# Mutating a nanobody against a MIP18 family-like protein

The target was the MIP18 family-like domain-containing protein from Candidatus Magasanikbacteria.

Target sequence: MKAMAKEQILDRLKNVMDPEVACDIVTMGLVREVNIRDDGSVHIVYTLTSPMCPLGPQIEQDIRSELLSLGIDRVEIELTFDPPWREPEGLRAMMGLSI

Starting nanobody, numbered sequentially along the chain: QVQLQESGGGLVQAGGSLRLSCAASGYTGSINVMGWYRQAPGKEREFVAAITSGGSTNYADSVKGRFTISRDNAKNTVYLQMNSLKPEDTAVYYCAALVVLLTPTLYWGQGTQVTVSS

Here is the predicted structure of the unmutated complex.
Amino acid sequence: MKAMAKEQILDRLKNVMDPEVACDIVTMGLVREVNIRDDGSVHIVYTLTSPMCPLGPQIEQDIRSELLSLGIDRVEIELTFDPPWREPEGLRAMMGLSI
Amino acid sequence: QVQLQESGGGLVQAGGSLRLSCAASGYTGSINVMGWYRQAPGKEREFVAAITSGGSTNYADSVKGRFTISRDNAKNTVYLQMNSLKPEDTAVYYCAALVVLLTPTLYWGQGTQVTVSS
Repeated sequence: MKAMAKEQILDRLKNVMDPEVACDIVTMGLVREVNIRDDGSVHIVYTLTSPMCPLGPQIEQDIRSELLSLGIDRVEIELTFDPPWREPEGLRAMMGLSI
Repeated sequence: QVQLQESGGGLVQAGGSLRLSCAASGYTGSINVMGWYRQAPGKEREFVAAITSGGSTNYADSVKGRFTISRDNAKNTVYLQMNSLKPEDTAVYYCAALVVLLTPTLYWGQGTQVTVSS
């Protein structure tokens, strides 16, 4: 049951764009964890493509807005760079890009 | 478990058009990336076109201006409109889908034959 809710959350987060790369944060592999707590609150762990990226606050605001549209208004968002971001395996190949 | 079903292949004369479709089942959300690859006899599989759920596209140079990829996110269906077909486009066309939730998973269709006669 929690796995289905987690997928619903991840699917909604595909609406959150990283404007630097014109791609959503889920496809880019920026979402690290989605944890649904016993009290119904949601904990999101995310990363950015580099620590120098200034878009964290905008991405967090967009995450909150999308989850509110699902009726989830208690959201804890945590940014981490450990481990550093890596592009999802297969994404570049699927898009016909080298590497 | 995502399954991909291609349709729309067939025999067409050079200069003609075909429209391929690929419907994905077994997944209720939007698939992150859907695309088309092709393999001619005796050749390696090559990229044709891909589209993200947000609408970003890329095309192989050999098909730019002739092929158009599009998708219907509500149906998890991707389309390839192939115009100005050439004998060199003859191949088995494979649909592919990349699903990225927390980890990526790549799915492939069975392929559909496109044959372009001169």

All structures and binding outcomes here are a model's predictions, not measurements.

1. Y27V+N58G ranked far worse than the starting design, which remained the parent sequence. Binder Y27 in CDR1 had hydrogen-bonded to target K14, and binder N58 in CDR2 to the backbone of target M95. Neither replacement has a side chain capable of such bonds, but the mutant could not be placed reliably, and the two effects were not separated.

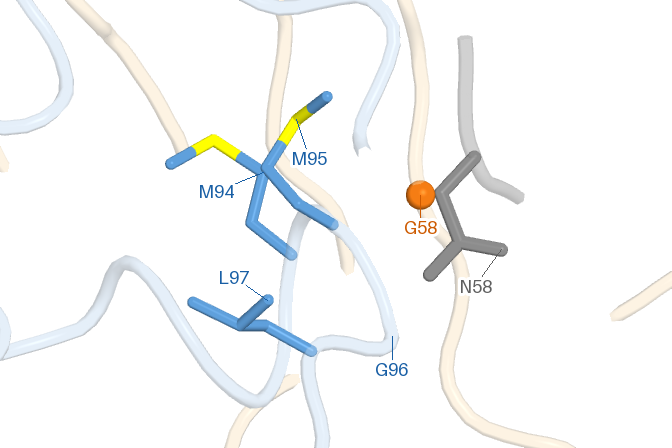
N58G near target M94, M95, G96 and L97, with the old side chain gray, the new one orange and target residues blue. In every panel, a dashed line is a polar contact in that particular model; the text counts only contacts that most of the models share.

2. N58D was expected to be a much weaker binder, and its position on the target was uncertain. Aspartate resembles asparagine in shape but trades a hydrogen-bond donor for a negative charge, which may suit the backbone around target M95 poorly.

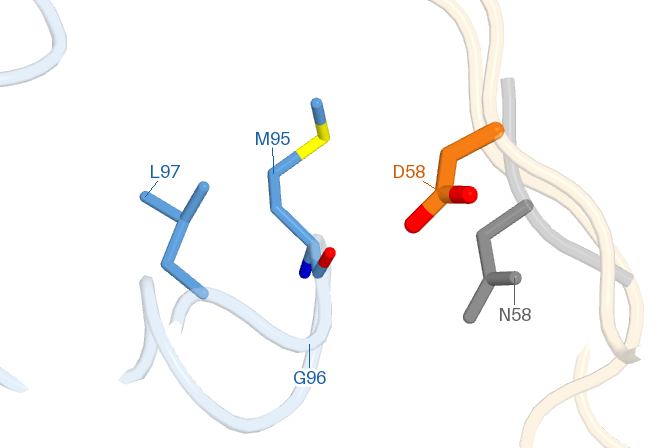
N58D beside target M95, G96 and L97.

3. G29R+A96M ranked worse. Binder G29 in CDR1 had only grazed target D11, while binder A96 in CDR3 had rested against target M94. Methionine may have crowded that contact, although without a dependable structure either mutation could have been responsible.

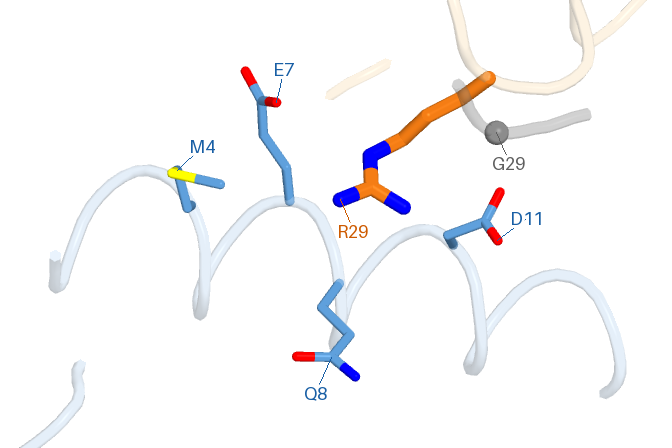
G29R with target M4, E7, Q8 and D11.

4. With A97M, in CDR3, the ranking was far worse. The alanine had made only marginal contact with target M94, and the mutant gave no trustworthy complex. The contacts did not explain so large a loss.

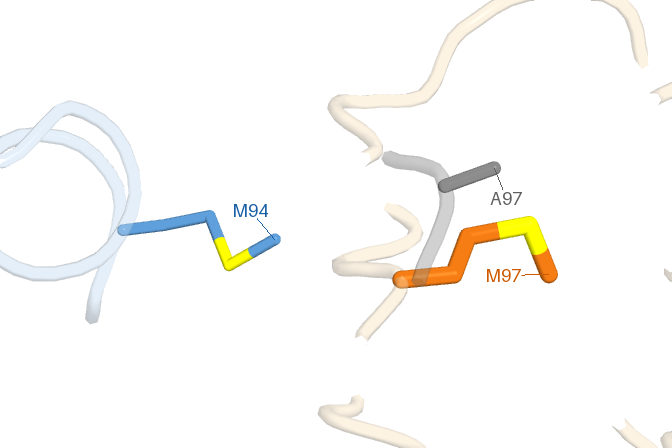
A97M and target M94.

5. A50W was predicted to bind much more weakly. This CDR2 alanine had sat against target M95, and the model found no convincing placement for the mutant. A large, rigid indole ring probably needed more room than the site offered.

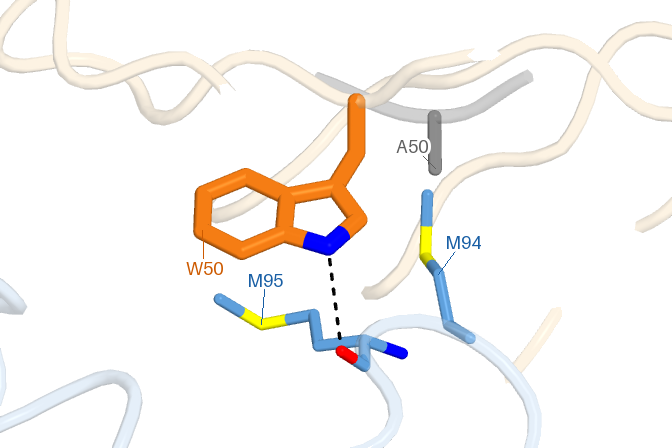
A50W near target M94 and M95.

6. A50V ranked worse and left the binding geometry unresolved. Valine cost less than tryptophan, a pattern suggesting that space beside target M95 was tight even for a small branched side chain.

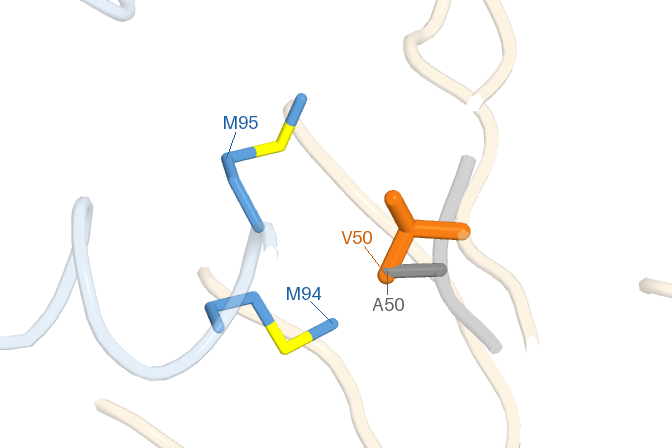
A50V near target M94 and M95.

7. G29Y ranked better and became the parent sequence. Where glycine had scarcely reached target D11, tyrosine lay against target E7, Q8 and D11. Binder S30 also gained a hydrogen bond to target K14, while binder Y27 lost its own. The ring probably helped by covering a helical surface, with a hydroxyl compatible with these polar neighbors.

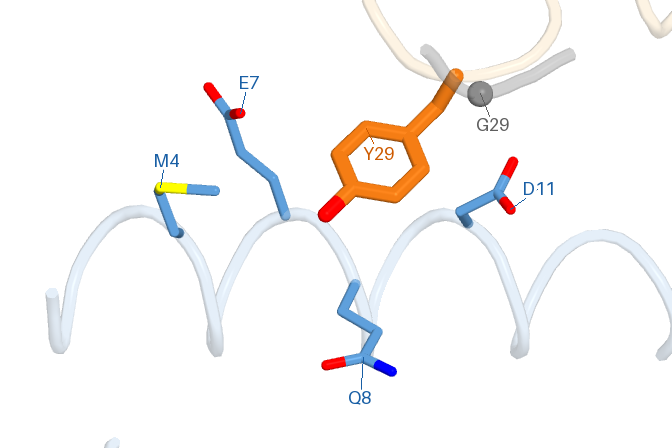
G29Y alongside target M4, E7, Q8 and D11.

8. T52Q left the ranking about the same and was not kept. In CDR2, glutamine preserved threonine's contact with target M95, reached target C23 and hydrogen-bonded to the backbone of target A22. However, target M95 lost its contact with binder A50 and its backbone bond to binder N58, so gains and losses may have canceled.

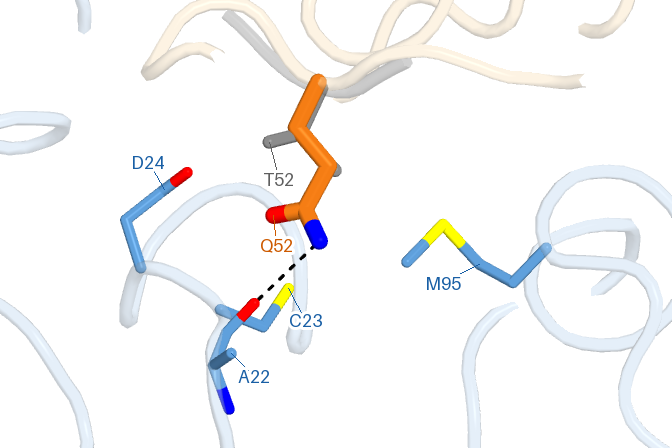
T52Q among target A22, C23, D24 and M95.

9. Y29R was expected to make a far weaker binder. Arginine only skimmed target M4, E7, Q8 and D11, and binder S30 lost a hydrogen bond to target K14. Nearby acidic residues did not guarantee a salt bridge: this patch seemed to favor tyrosine's flat ring over a flexible, positively charged chain.

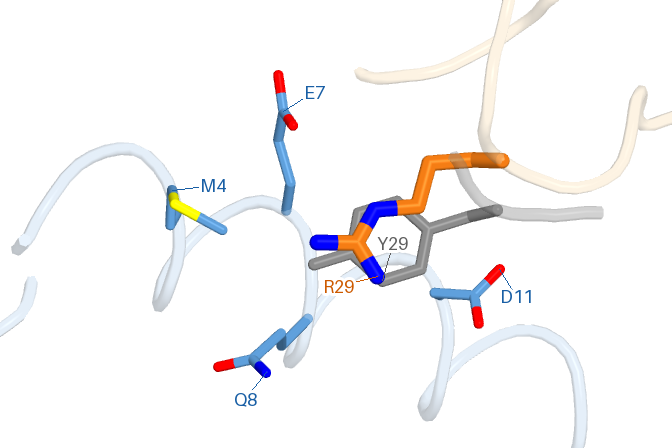
Y29R with target M4, E7, Q8 and D11.

10. M34I ranked far worse, with no reliable bound structure. This CDR1 methionine had hardly touched target M94. The position usually points into a nanobody's core, so a branched replacement may have disturbed the support beneath the loop.

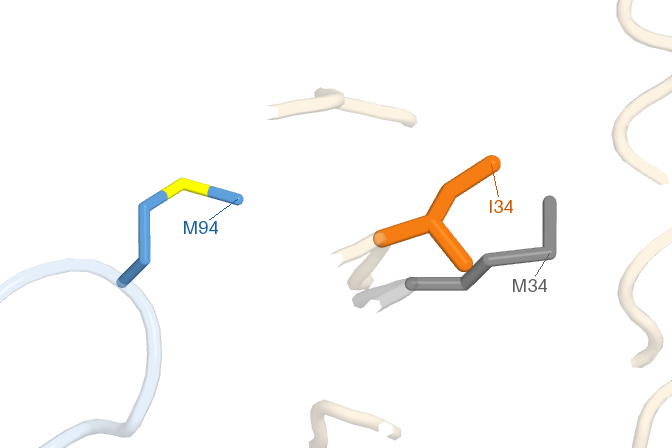
Binder mutation M34I and target M94.

11. For S30D+M34V, predicted binding was much weaker. Binder S30 had hydrogen-bonded to target D11 and K14, whereas aspartate held no lasting contact, perhaps repelled by D11. Binder V34, like methionine, only brushed target M94. New contacts from binder S53 to target K14 and T27, and from binder V100 to target P88, came with losses at binder Y29, N32 and Y37. Since changing position 34 alone had already been costly, S30D could not be singled out.

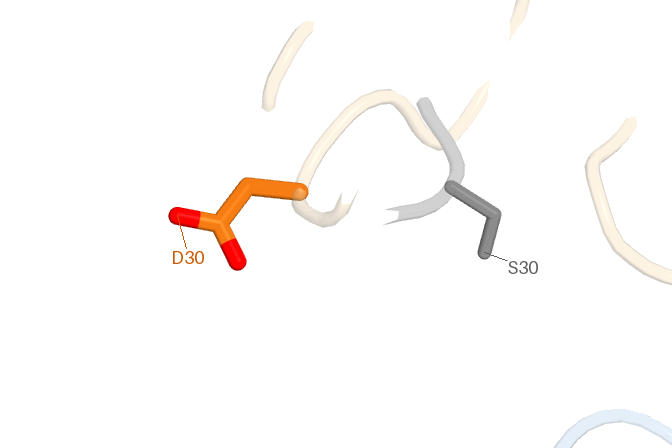
S30D, with the old binder laid onto the new pose and no target residue near enough to draw.

12. I31L ranked far worse, and the model could not settle on a complex. Binder I31 in CDR1 had only lightly touched target K14, so its contacts offered little explanation. Leucine differs only in branching, which hints that side-chain shape mattered to the loop itself.

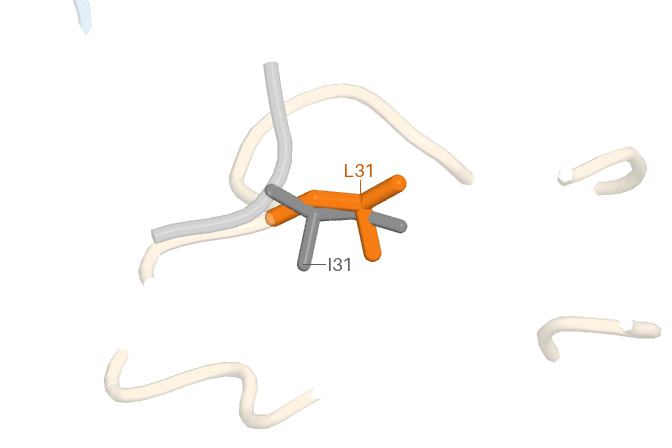
I31L, with no target residue near enough to draw.

13. S30Y+N32Q was expected to be a much weaker binder. In CDR1, S30 had hydrogen-bonded to target D11 and K14, and binder N32 to target T27. Larger side chains may have upset that spacing, but the mutant's placement was uncertain and neither mutation was tested alone.

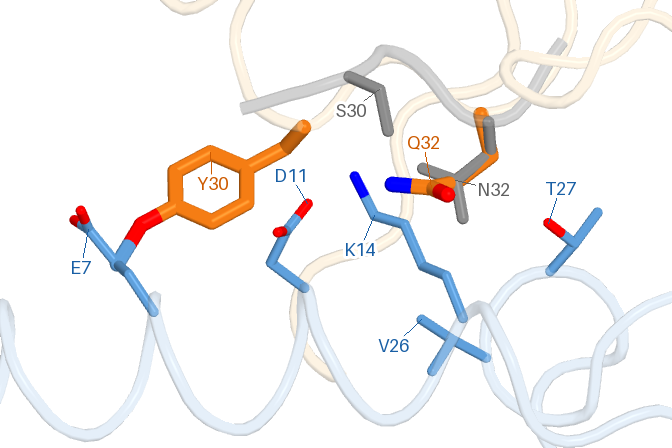
S30Y+N32Q with target E7, D11, K14, V26 and T27.

14. N58Q ranked worse. Glutamine leaned on target M95 without asparagine's backbone hydrogen bond, although binder F47 gained contact with target M94. Together with N58D, this suggested that the position needed both a neutral amide and asparagine's shorter reach.

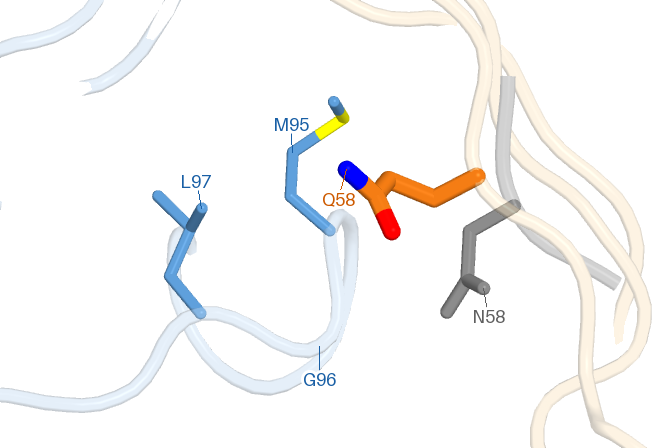
N58Q beside target M95, G96 and L97.

15. N32K was expected to be a stronger binder and joined G29Y in the parent sequence. Lysine gave up the hydrogen bond to target T27 but still lay against it, reached target M95 and formed a salt bridge with target D24. Binder F47 gained contact with target A93 and M94, and binder A50 with M94. Meanwhile binder Y29 lost target Q8, and binder S30 lost its bonds to target K14. The charge pair and added packing plausibly outweighed those losses.

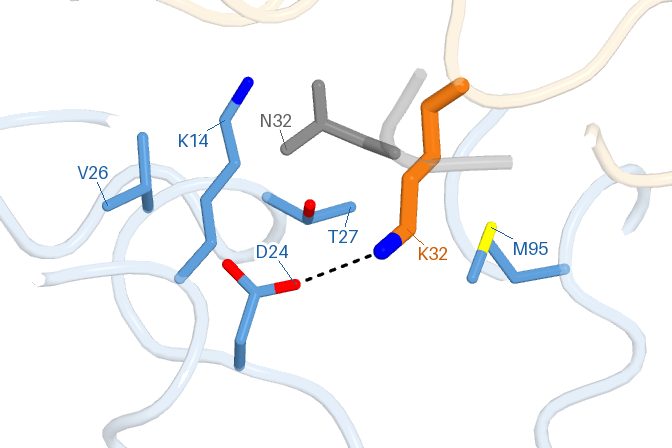
N32K among target K14, D24, V26, T27 and M95.

16. P104A ranked far worse and yielded no dependable pose. The CDR3 proline had nestled against target G29 and P88. Its ring both supplies packing surface and restrains the backbone, and losing either property could have mattered.

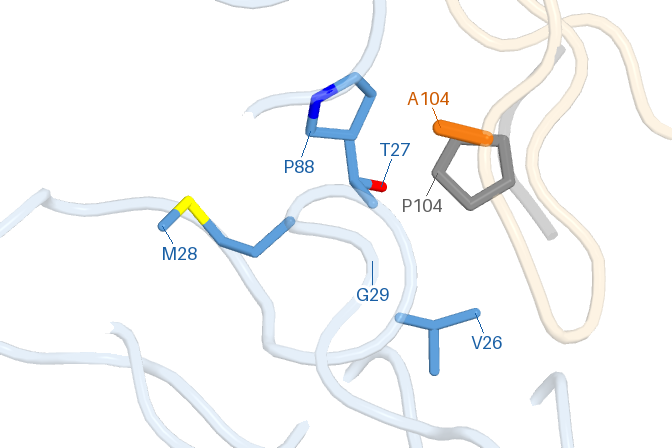
P104A laid onto the earlier design's pose, with target V26, T27, M28, G29 and P88.

17. M34E+A97R gave a much weaker predicted binder, with no clear placement. Both original residues had been at the fringe of target M94. Charges at these probably inward-facing positions may have disrupted the nanobody's own packing, though even uncharged replacements had fared badly at each.

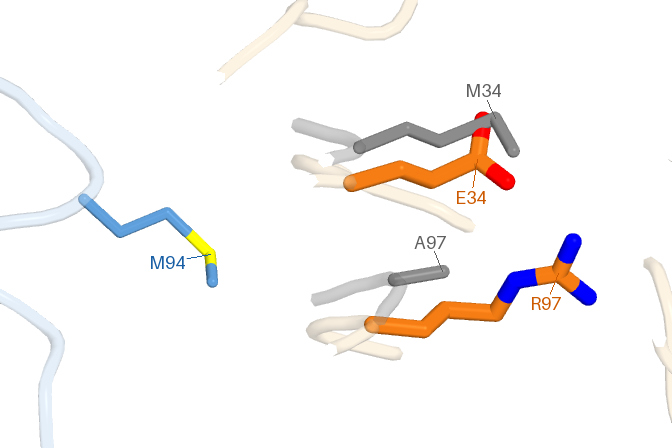
M34E+A97R and target M94.

18. Y29W+L106V ranked far worse. In the parent sequence, Y29 had touched and hydrogen-bonded to target D11, while binder L106 in CDR3 had pressed against target E89 and M94. Tryptophan lacks the hydroxyl and valine has less reach, but the complex was too uncertain to show which mattered.

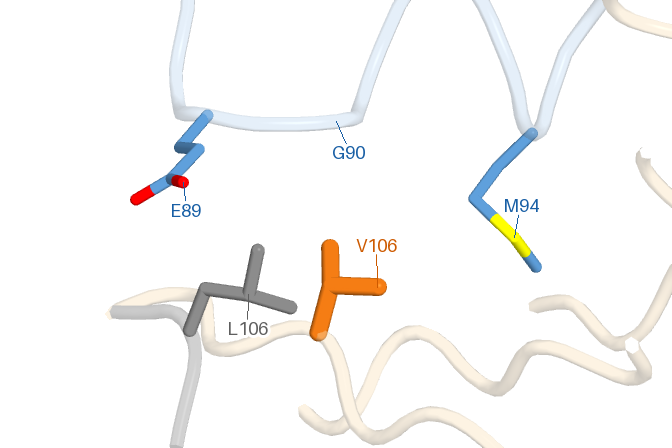
L106V near target E89, G90 and M94.

19. T52Q+L101T ranked better, and both mutations were kept. Binder T52 had no persistent target contact in this parent sequence, whereas glutamine lay against target M95 and hydrogen-bonded to its backbone. In CDR3, T101 only grazed target L10 and V26, as leucine had. The new bond was a plausible contributor, but T52Q alone had changed little in an earlier parent sequence, so the gain could not be assigned to either mutation.

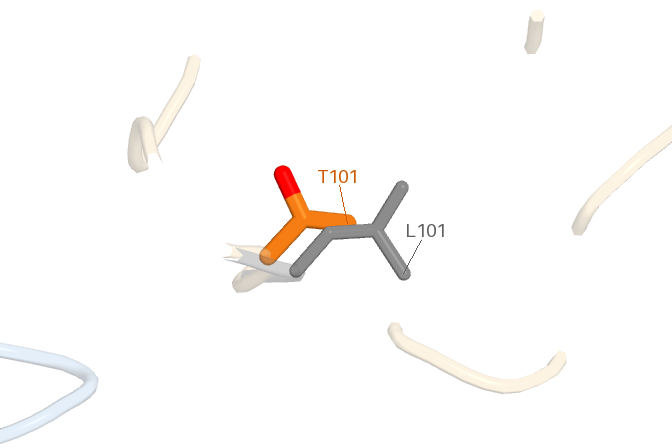
L101T, with no target residue near enough to draw.

The best design overall carried G29Y+N32K+T52Q+L101T. It ranked far better than the starting nanobody, and its interface was predicted with confidence.

Final sequence: QVQLQESGGGLVQAGGSLRLSCAASGYTYSIKVMGWYRQAPGKEREFVAAIQSGGSTNYADSVKGRFTISRDNAKNTVYLQMNSLKPEDTAVYYCAALVVTLTPTLYWGQGTQVTVSS

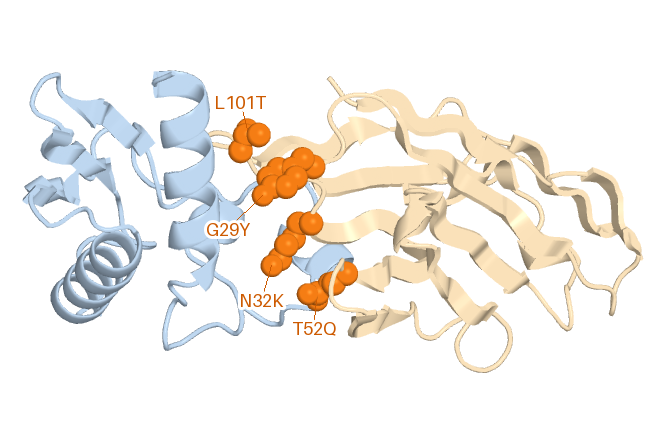
The whole final complex, with the target pale blue, the binder pale orange and side chains that differ from the start as orange spheres.

The predictions favored a close, largely hydrophobic fit around target M94, supplied by binder V33, A50, A96 and L106 and the framework aromatics Y37 and F47. CDR3 extended that surface, with V100 against target K14, V26 and T27, binder L102 against target L10, V31 and R32, and a proline at 104 against target G29 and P88.

Around this center, they favored polar side chains of suitable reach. Binder tyrosines 27 and 29 hydrogen-bonded to target E7 and D11, respectively, and lysine 32 paired with target D24. The neutral amides of binder Q52, kept together with T101, and N58 bonded to the target backbone at M95 and A93, respectively.

They disfavored extra bulk at binder position 50, arginine at 29, an acidic or longer side chain at 58, and alanine at 104. Binder I31, M34 and A97 also appeared best left alone: they had little contact with the target, yet every variant that changed them ranked far worse.